# Nanobody variants against a Methanofollis thioredoxin

The target was the thiol reductase thioredoxin from Methanofollis.

Target sequence: MPRLVLIDFYSAWCEPCREQTAAVDEVAGRLGEAVEVRKVDVAERRDLVSAYRLTTVPTIVIEMDGKVVKRLERPADAETLESLLNSLTDDHETRGRDYEQTSAD

Starting nanobody, numbered sequentially along the chain: EVQLVESGGGLVQAGGSLRLFCAASGFVSGELASAWLRQAPGKRREWVALIYRDGAKLYAKSVKDRFTISRDNAKNTVSLQMNSLKPEDTAIYFCAKIWLEDGRTRLSWGQGTQVTVSS

Here is the predicted structure of the unmutated complex.
């Protein structure tokens, strides 16, 4: 299973960020250990703002095995986030299944 | 203690421009950033733009590409250039300083300046 990390970039004085974080918390509750959630306050983490080249908040970044695979600069509800995370897992398993089916030498 | 005084607000027609200014006096150690917040009637105060000490900038999505935050370190002032204004931008605009104190993020803002955008 790929290691999924969802990074929730927010600011404490950002109302759309509060709504986005609530959706992230809901999805984390549904998926449990299938996704690691990291919450980053952009006012405190200028280094991560630079590293991820952020221009706005809220911003969601999804990493799979340490590589950025998705960036959302539009608010997304929990259902959208869950569908996206499941889709990334399904794509990875499909490639792995194809490899396993043909790996008999 | 830091004191913040906003200016430059006024009445402007939709599609117009305004430039807000913020003069800061006093001292705060551990400064992280300066910001503009706004509060429209019946709504919660929301952030608009943030500028870090090194000059990097972040914007709320609703104002990205229309507003520009800037800072003049020599004059200890922060400004907000607002272009392509919409009636939805009508609000009291507040200048803020954000700093780290005892491991906690603190924020202070001024009394604000009114911006009214007519259709």
């Amino acid at each position: 299973m790929p290691r999924l990390v969802l990074i929730d970039f927010y600011s404490a004085w950002c109302e759309p960020c509060r709504e986005q974080t609530a959706a992230v918390d809901e999805v984390a509750g549904r998926l449990g250990e299938a996704v690691e959630v990291r919450k980053v306050d952009v006012a405190e983490r200028r280094d991560l703002v630079s590293a991820y080249r952020l221009t706005t908040v809220p911003t969601i970044v999804i990493e799979m095995d340490g590589k950025v695979v998705k960036r959302l600069e539009r608010p997304a509800d929990a259902e959208t986030l869950e569908s996206l995370l499941n889709s990334l897992t399904d794509d990875h398993e499909t490639r792995g299944r194809d490899y396993e089916q043909t790996s008999a030498d | 203690e830091v004191q913040l005084v906003e200016s430059g607000g006024g009445l402007v027609q939709a599609g117009g421009s305004l430039r807000l200014f913020c003069a800061a006096s006093g001292f705060v150690s551990g400064e992280l950033a300066s910001a503009w917040l706004r509060q429209a009637p019946g709504k919660r105060r929301e952030w608009v733009a943030l500028i870090y000490r090194d000059g990097a900038k972040l914007y709320a999505k609703s104002v990205k590409d229309r507003f520009t935050i800037s800072r003049d370190n020599a004059k200890n002032t922060v400004s907000l250039q607002m272009n392509s204004l919409k009636p939805e931008d009508t609000a009291i605009y507040f200048c803020a300083k954000i700093w780290l104190e005892d491991g906690r993020t603190r924020l202070s803002w001024g009394q604000g300046t009114q911006v009214t955008v007519s259709s």

Every structure and outcome here was predicted by computation, and none was measured.

## 1. A56L

The CDR2 edit A56L was favored by the calculation over the starting design. The binder's Ala56 had touched only Arg46 of the target, whereas leucine also reached Val49 and Ser50 on the same helix. Elsewhere, binder Tyr52 lost its packing against target Val42 and Ala43, and binder Thr105 no longer lay against target Trp13. A larger nonpolar side chain beside the helix probably outweighed those losses. This variant became the working design.

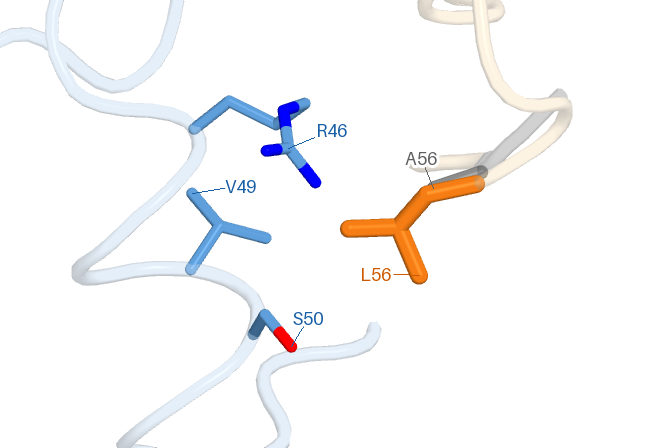
A56L, with the old side chain in gray, the new one in orange and target Arg46, Val49 and Ser50 in blue. The close-ups each come from a single predicted structure, whose polar contacts are dashed; only those that persist from model to model count as bonds in the text.

## 2. Y52T and L58V

Together, Y52T and L58V in CDR2 were strongly disfavored. In the working design, Tyr52 hydrogen-bonded to the backbone of target Val42 and rested on Arg46 and Val49, while binder Leu58 sat against target Val42, Val49, Leu54 and Thr55. The variant could not be placed reliably on the target. Both replacements were shorter and branched near the backbone, so they may have left this largely nonpolar surface uncovered.

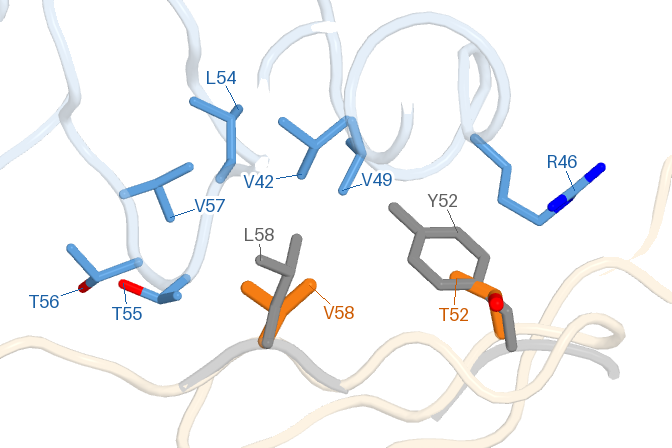
Y52T and L58V laid onto the working design's pose, near target Val42, Arg46, Val49, Leu54 and Thr55.

## 3. Y52R and D54E

The calculation heavily disfavored Y52R combined with D54E. The binder's Tyr52 and Asp54 had both packed against target Arg46, with Asp54 also forming a salt bridge to it. No dependable complex emerged to show new contacts. Arginine would have brought a like charge close to Arg46, and glutamate would have shifted the salt-bridging carboxylate, so either edit could have done the damage.

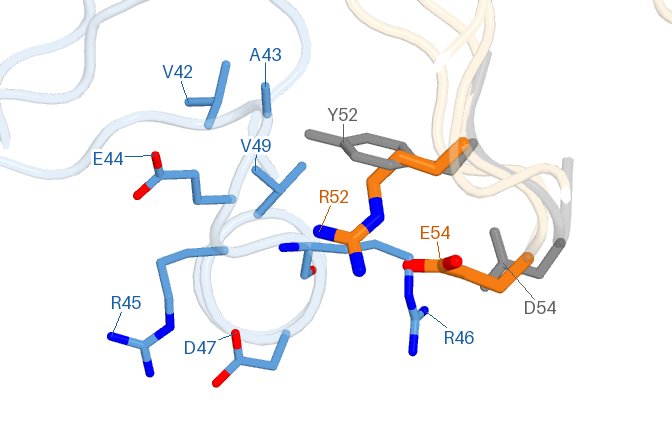
Y52R and D54E superimposed on the earlier pose, beside target residues including Val42, Arg45, Arg46 and Val49.

## 4. D54N and L58N

With D54N and L58N, the design was strongly disfavored, and its position on the target became uncertain. Asparagine kept the size of binder Asp54 but lacked the charge that had paired with target Arg46. In place of binder Leu58, it offered a polar amide to the target's hydrophobic Val42, Val49 and Leu54. Each was a plausible cost, but the variant did not separate them.

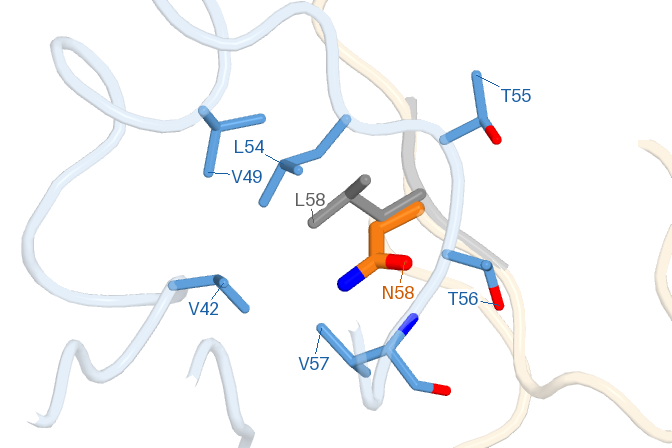
L58N on the working design's pose, facing target Val42, Val49, Leu54 and Thr55.

## 5. L56I

L56I was neither favored nor disfavored by the calculation. The binder's Leu56 had covered target Arg46, Val49 and Ser50, while isoleucine retained only Arg46. The unchanged outcome suggested that nonpolar bulk at this position mattered more than the particular contacts with Val49 and Ser50. The working design kept leucine.

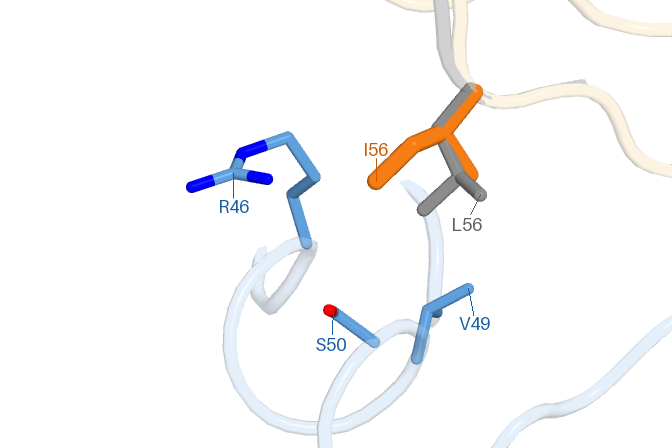
L56I beside target Arg46, Val49 and Ser50.

## 6. Y52M and L107Y

Pairing Y52M with the CDR3 edit L107Y gave a sharply disfavored variant with no trustworthy binding geometry. Flexible methionine replaced the flat ring that had lain against target Arg46 and Val49. Tyrosine added bulk where binder Leu107 had met target Trp13. Poorer packing on the helix, crowding at the tryptophan, or both could have been responsible.

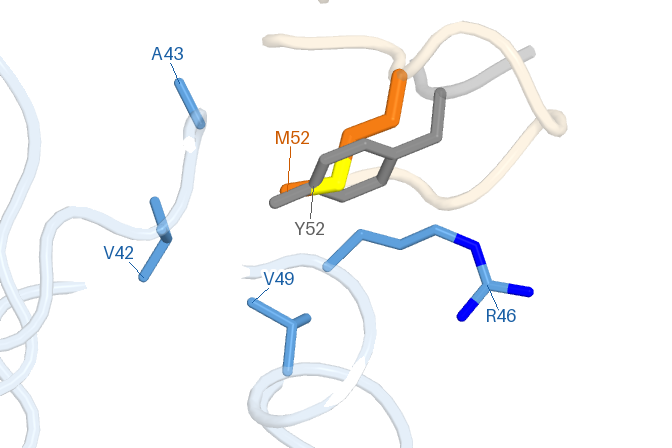
Y52M with target Val42, Ala43, Arg46 and Val49.

## 7. D54E

On its own, D54E was strongly disfavored by the calculation. Binder Asp54 had formed a salt bridge with target Arg46, and although glutamate preserved the charge, the prediction no longer settled on a convincing complex. The only difference was an extra methylene group. This implied that the site needed a carboxylate at the reach of aspartate, and that negative charge alone was insufficient.

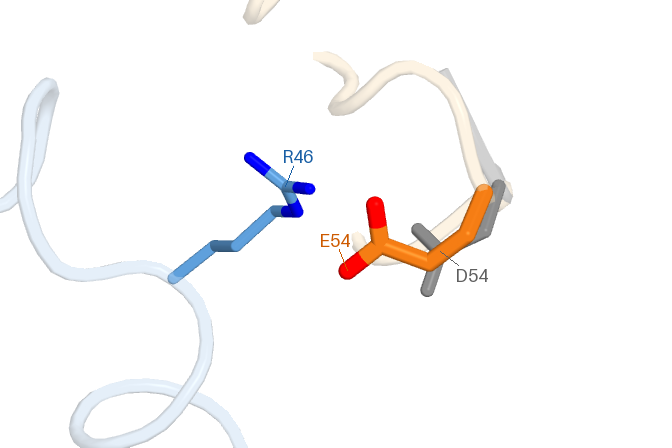
D54E next to target Arg46.

## 8. Y52G and Y59R

The CDR2 edits Y52G and Y59R were disfavored by a wide margin, leaving no reliable contacts to inspect. Glycine removed the entire side chain that had rested on target Arg46 and Val49. Binder Tyr59 had made backbone hydrogen bonds with target Thr55 and Thr56, which arginine could in principle have kept. The missing ring at binder position 52 was therefore the likelier cause, though neither edit was isolated.

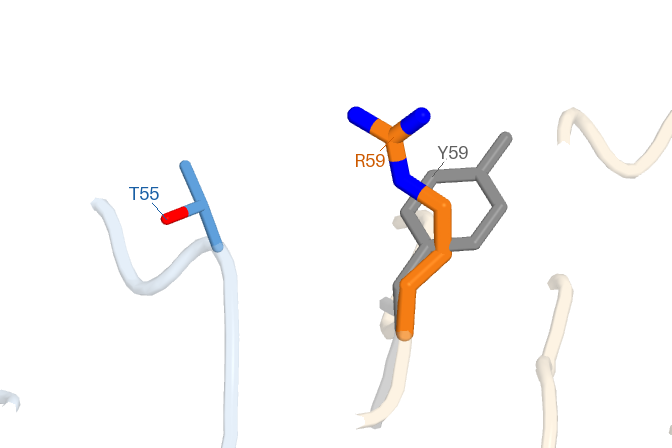
Y59R laid onto the earlier pose, alongside target Thr55.

## 9. Y52R

Y52R alone was heavily disfavored. Tyrosine had packed against target Arg46 and Val49 and bonded to the Val42 backbone, but with arginine the nanobody found no well-defined placement. A flexible, positively charged chain probably suited neither the nonpolar valine nor the neighboring target arginine. Each edit of variant 3 had now proved damaging without the other.

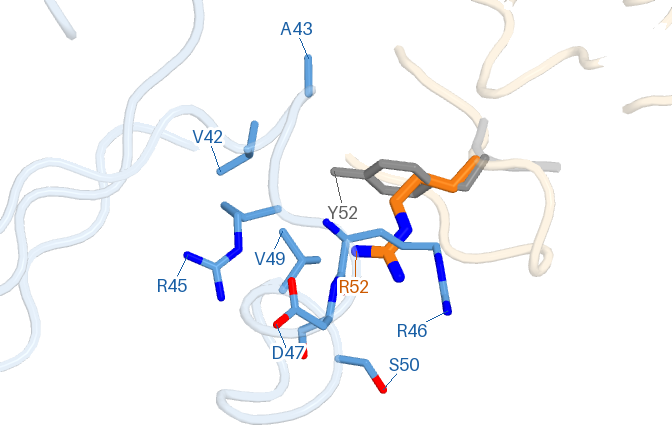
Y52R on the working design's pose, among target residues including Val42, Arg45, Arg46 and Val49.

## 10. D54S and L58I

The calculation strongly disfavored D54S with L58I and produced no credible arrangement of the two proteins. Neutral serine could not replace the salt bridge to target Arg46. Isoleucine kept the hydrophobicity of binder Leu58 but presented a different shape to target Val42, Val49, Leu54 and Thr55. The lost charge pair may have been enough, so tolerance for isoleucine remained unknown.

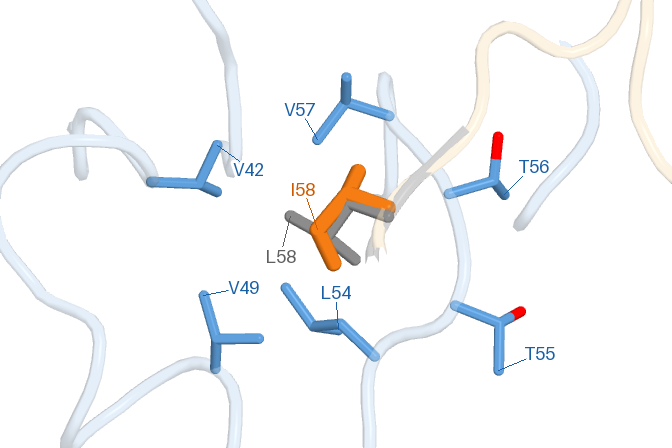
L58I superimposed on the earlier pose, with target Val42, Val49, Leu54 and Thr55.

## 11. L56H and L58Q

A variant carrying L56H and L58Q was also greatly disfavored. Between them, these binder leucines had covered a target surface running from Arg46 and Ser50 across Val49 to Val42, Leu54 and Thr55. The new complex was too uncertain to interpret. Histidine and glutamine are costlier to remove from water, and this surface probably offered too little hydrogen bonding in return.

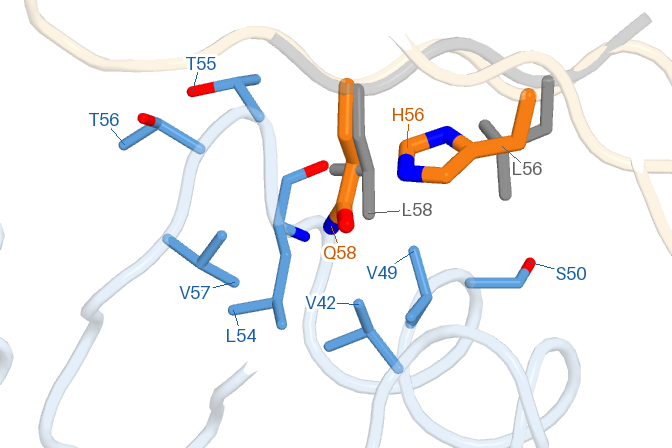
L56H and L58Q laid onto the working design's pose, near target Val42, Val49, Ser50 and Leu54.

## 12. Y52I and T105Y

Y52I plus the CDR3 edit T105Y was strongly disfavored, and the binding mode was left unresolved. Isoleucine was nonpolar but lacked the broad face that tyrosine had presented to target Arg46 and Val49. Binder Thr105 had touched and hydrogen-bonded to target Glu44, and a tyrosine there would have carried its hydroxyl much farther out. Either change in shape could have upset the fit.

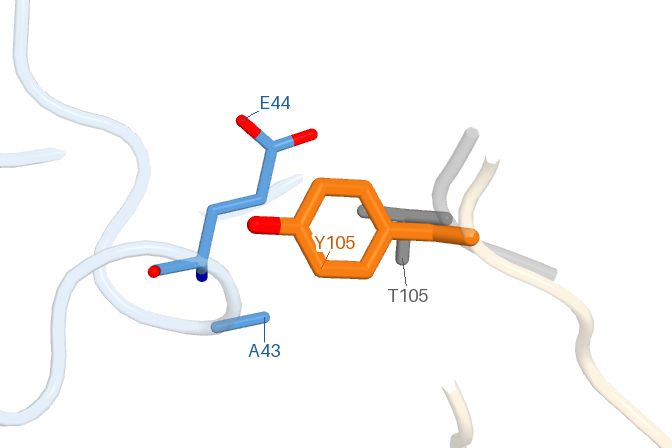
T105Y on the earlier pose, beside target Ala43 and Glu44.

## 13. Y52I and L56T

Combined with L56T, Y52I was again heavily disfavored. Binder Tyr52 and Leu56 had both leaned on target Arg46 and Val49, and with smaller side chains at these positions no reliable complex was predicted. The shared outcome with variant 12 cast suspicion on Y52I, although threonine also reduced the nonpolar bulk at binder position 56. The working design still carried only A56L.

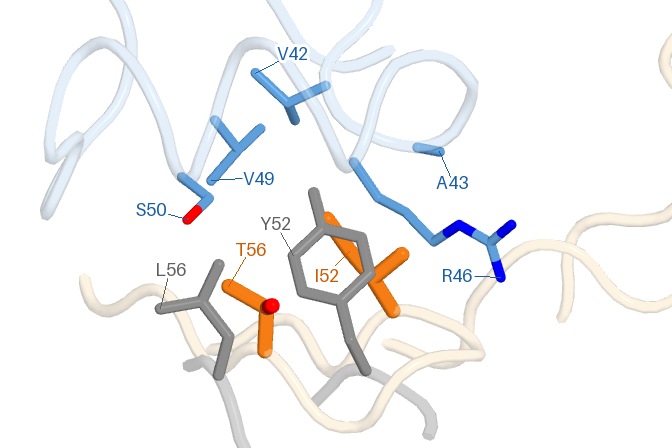
Y52I and L56T with target Val42, Ala43, Arg46, Val49 and Ser50.

## 14. K57P and L107V

The calculation favored K57P in CDR2 together with L107V in CDR3. Neither lysine nor proline at binder position 57 made a lasting contact with the target, and valine packed against target Trp13 as leucine had. The gains appeared elsewhere: binder Trp47 met target Ser11, and binder Leu50 and Tyr52 met target Ala43.

Proline may have stiffened CDR2, or the smaller valine may have let the nanobody settle closer, but the credit could not be divided. Both edits joined A56L in the working design.

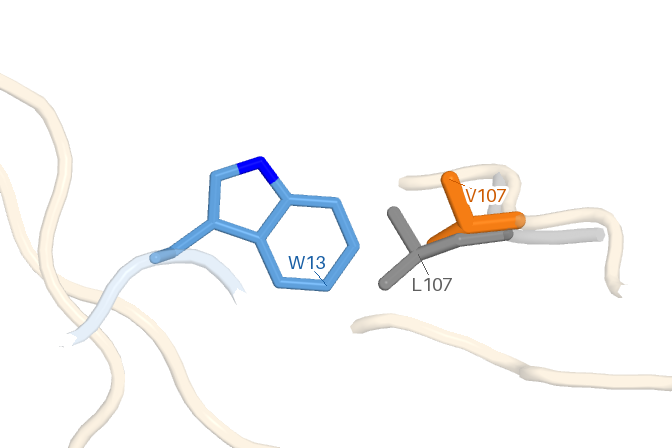
L107V against target Trp13.

## 15. L56S and I98Y

Relative to the new working design, L56S with I98Y was disfavored. Serine traded leucine's packing on target Arg46 for a hydrogen bond. In CDR3, tyrosine kept isoleucine's contact with target Ala43 and also reached Trp13. However, binder Trp47 lost its contact with that tryptophan, and binder Leu58 parted from target Val49. The new interactions apparently did not repay the lost nonpolar packing.

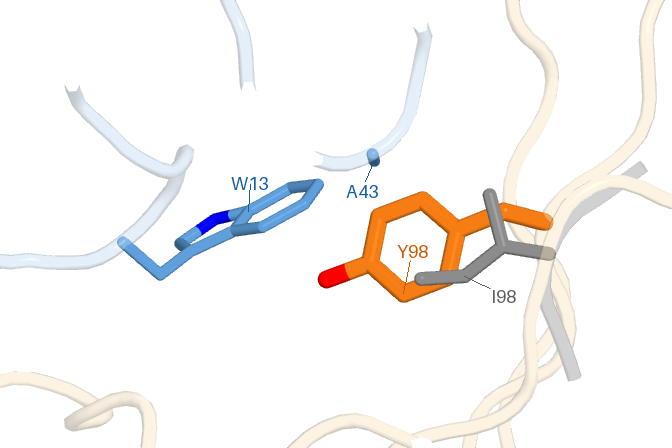
I98Y with target Trp13 and Ala43.

## 16. A33P and L100R

A33P in CDR1 and L100R in CDR3 were disfavored as a pair. Neither original residue had engaged the target consistently, whereas proline touched target Ala43 and arginine formed a salt bridge with target Glu44. Meanwhile, binder Trp47 lost target Ser11 and binder Tyr52 lost target Ala43, reversing gains from variant 14. The added contacts may have come at the price of a poorer overall fit.

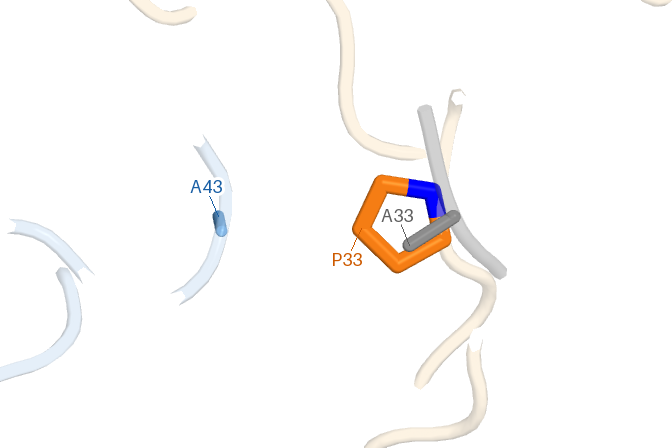
A33P beside target Ala43.

## 17. L32F and Y52E

The variant with L32F and Y52E was strongly disfavored and could not be positioned with confidence. In CDR1, Leu32 had only grazed target Ala43, and phenylalanine might have crowded that spot. Glutamate replaced the ring that had covered target Ala43, Arg46 and Val49. Despite a possible attraction to Arg46, a carboxylate was probably a poor match for this partly nonpolar site.

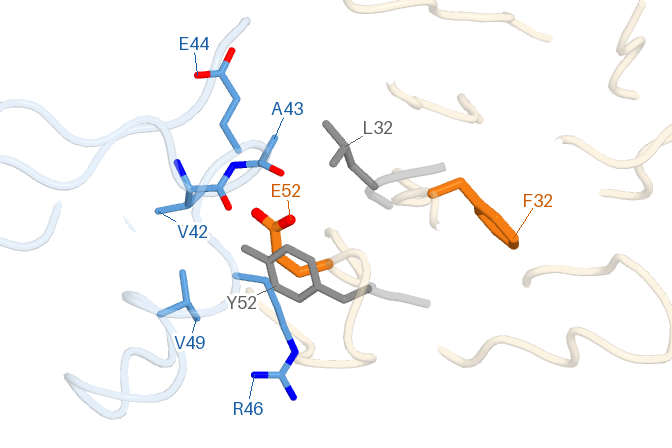
L32F and Y52E laid onto the working design's pose, with target Val42, Ala43, Glu44, Arg46 and Val49.

## 18. T105H and V107D

The calculation disfavored the CDR3 edits T105H and V107D. Histidine touched target Glu44 but lost the hydrogen bond that threonine had made. Aspartate stayed against target Trp13, placing a charge where nonpolar valine had been. Binder Ala96 and Ile98 gained contact with that tryptophan, while binder Trp47 and Leu58 lost target Ser11 and Val49, respectively. The missing hydrogen bond and the cost of partly burying a charge were both plausible causes.

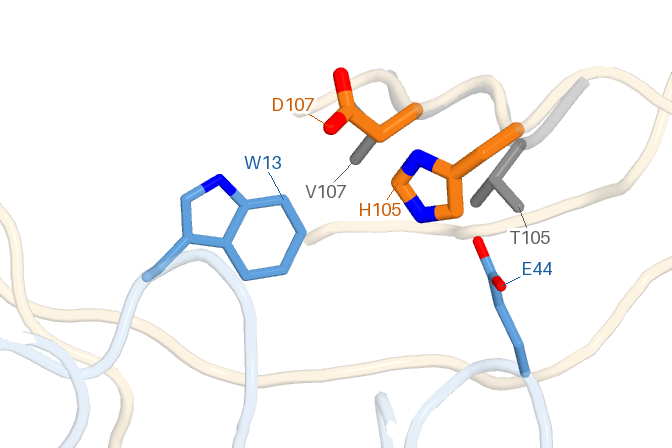
T105H and V107D near target Trp13 and Glu44.

## 19. S34M and Y52F

S34M in CDR1 with Y52F in CDR2 was favored by the calculation. Phenylalanine gave up tyrosine's hydrogen bond to the target Val42 backbone but kept the packing on Ala43, Arg46 and Val49. Every variant with a nonaromatic residue here had been strongly disfavored, which suggested that the ring mattered and the hydroxyl was dispensable.

Binder position 34 had no persistent target contact as either serine or methionine. The contacts thus did not explain the gain or show which edit produced it. Both edits entered the working design.

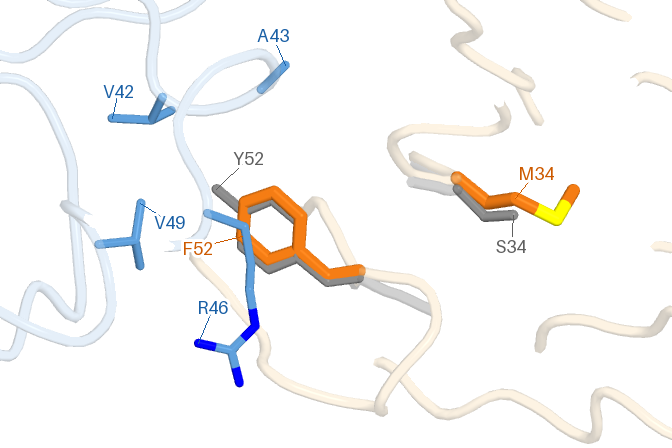
S34M and Y52F, shown with target Val42, Ala43, Arg46 and Val49.

## The final design

Variant 19 was the best overall, carrying S34M, Y52F, A56L, K57P and L107V. The calculation favored it strongly over the start, and its interface was predicted with moderate confidence.

Final sequence: EVQLVESGGGLVQAGGSLRLFCAASGFVSGELAMAWLRQAPGKRREWVALIFRDGLPLYAKSVKDRFTISRDNAKNTVSLQMNSLKPEDTAIYFCAKIWLEDGRTRVSWGQGTQVTVSS

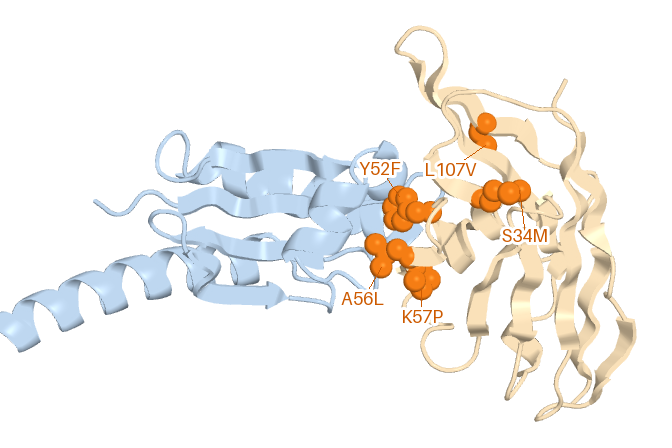
The whole final complex, with the target in pale blue, the binder in pale orange and side chains that differ from the start as orange spheres.

## What this target wants from a binder

The predictions favored a largely nonpolar CDR2 face against the target surface around Val42, Ala43, Arg46 and Val49. On the binder, this meant an aromatic ring at position 52, leucine or isoleucine at 56, and aspartate at 54 to pair with target Arg46. Leucine was retained at binder position 58, although its replacements were tested only alongside other edits.

Target Trp13 formed a second nonpolar center, surrounded in the final model by the binder's framework residues Leu37, Trp47 and Trp109 and by Val107 of CDR3. Binder Tyr59, Lys61 and Lys64 hydrogen-bonded to the target's Thr55 and Thr56 loop, and binder Thr105 to target Glu44. None of these positions was tested alone.

The clearest edits to avoid were arginine at binder position 52 and glutamate at 54. With less certainty, the paired edits also argued against other nonaromatic residues at 52, neutral residues at 54, polar residues at 56 and 58, and an acidic residue against target Trp13. Overall, the predictions favored well-fitted nonpolar packing around the aspartate salt bridge, and did not reward new polar contacts when existing packing was lost.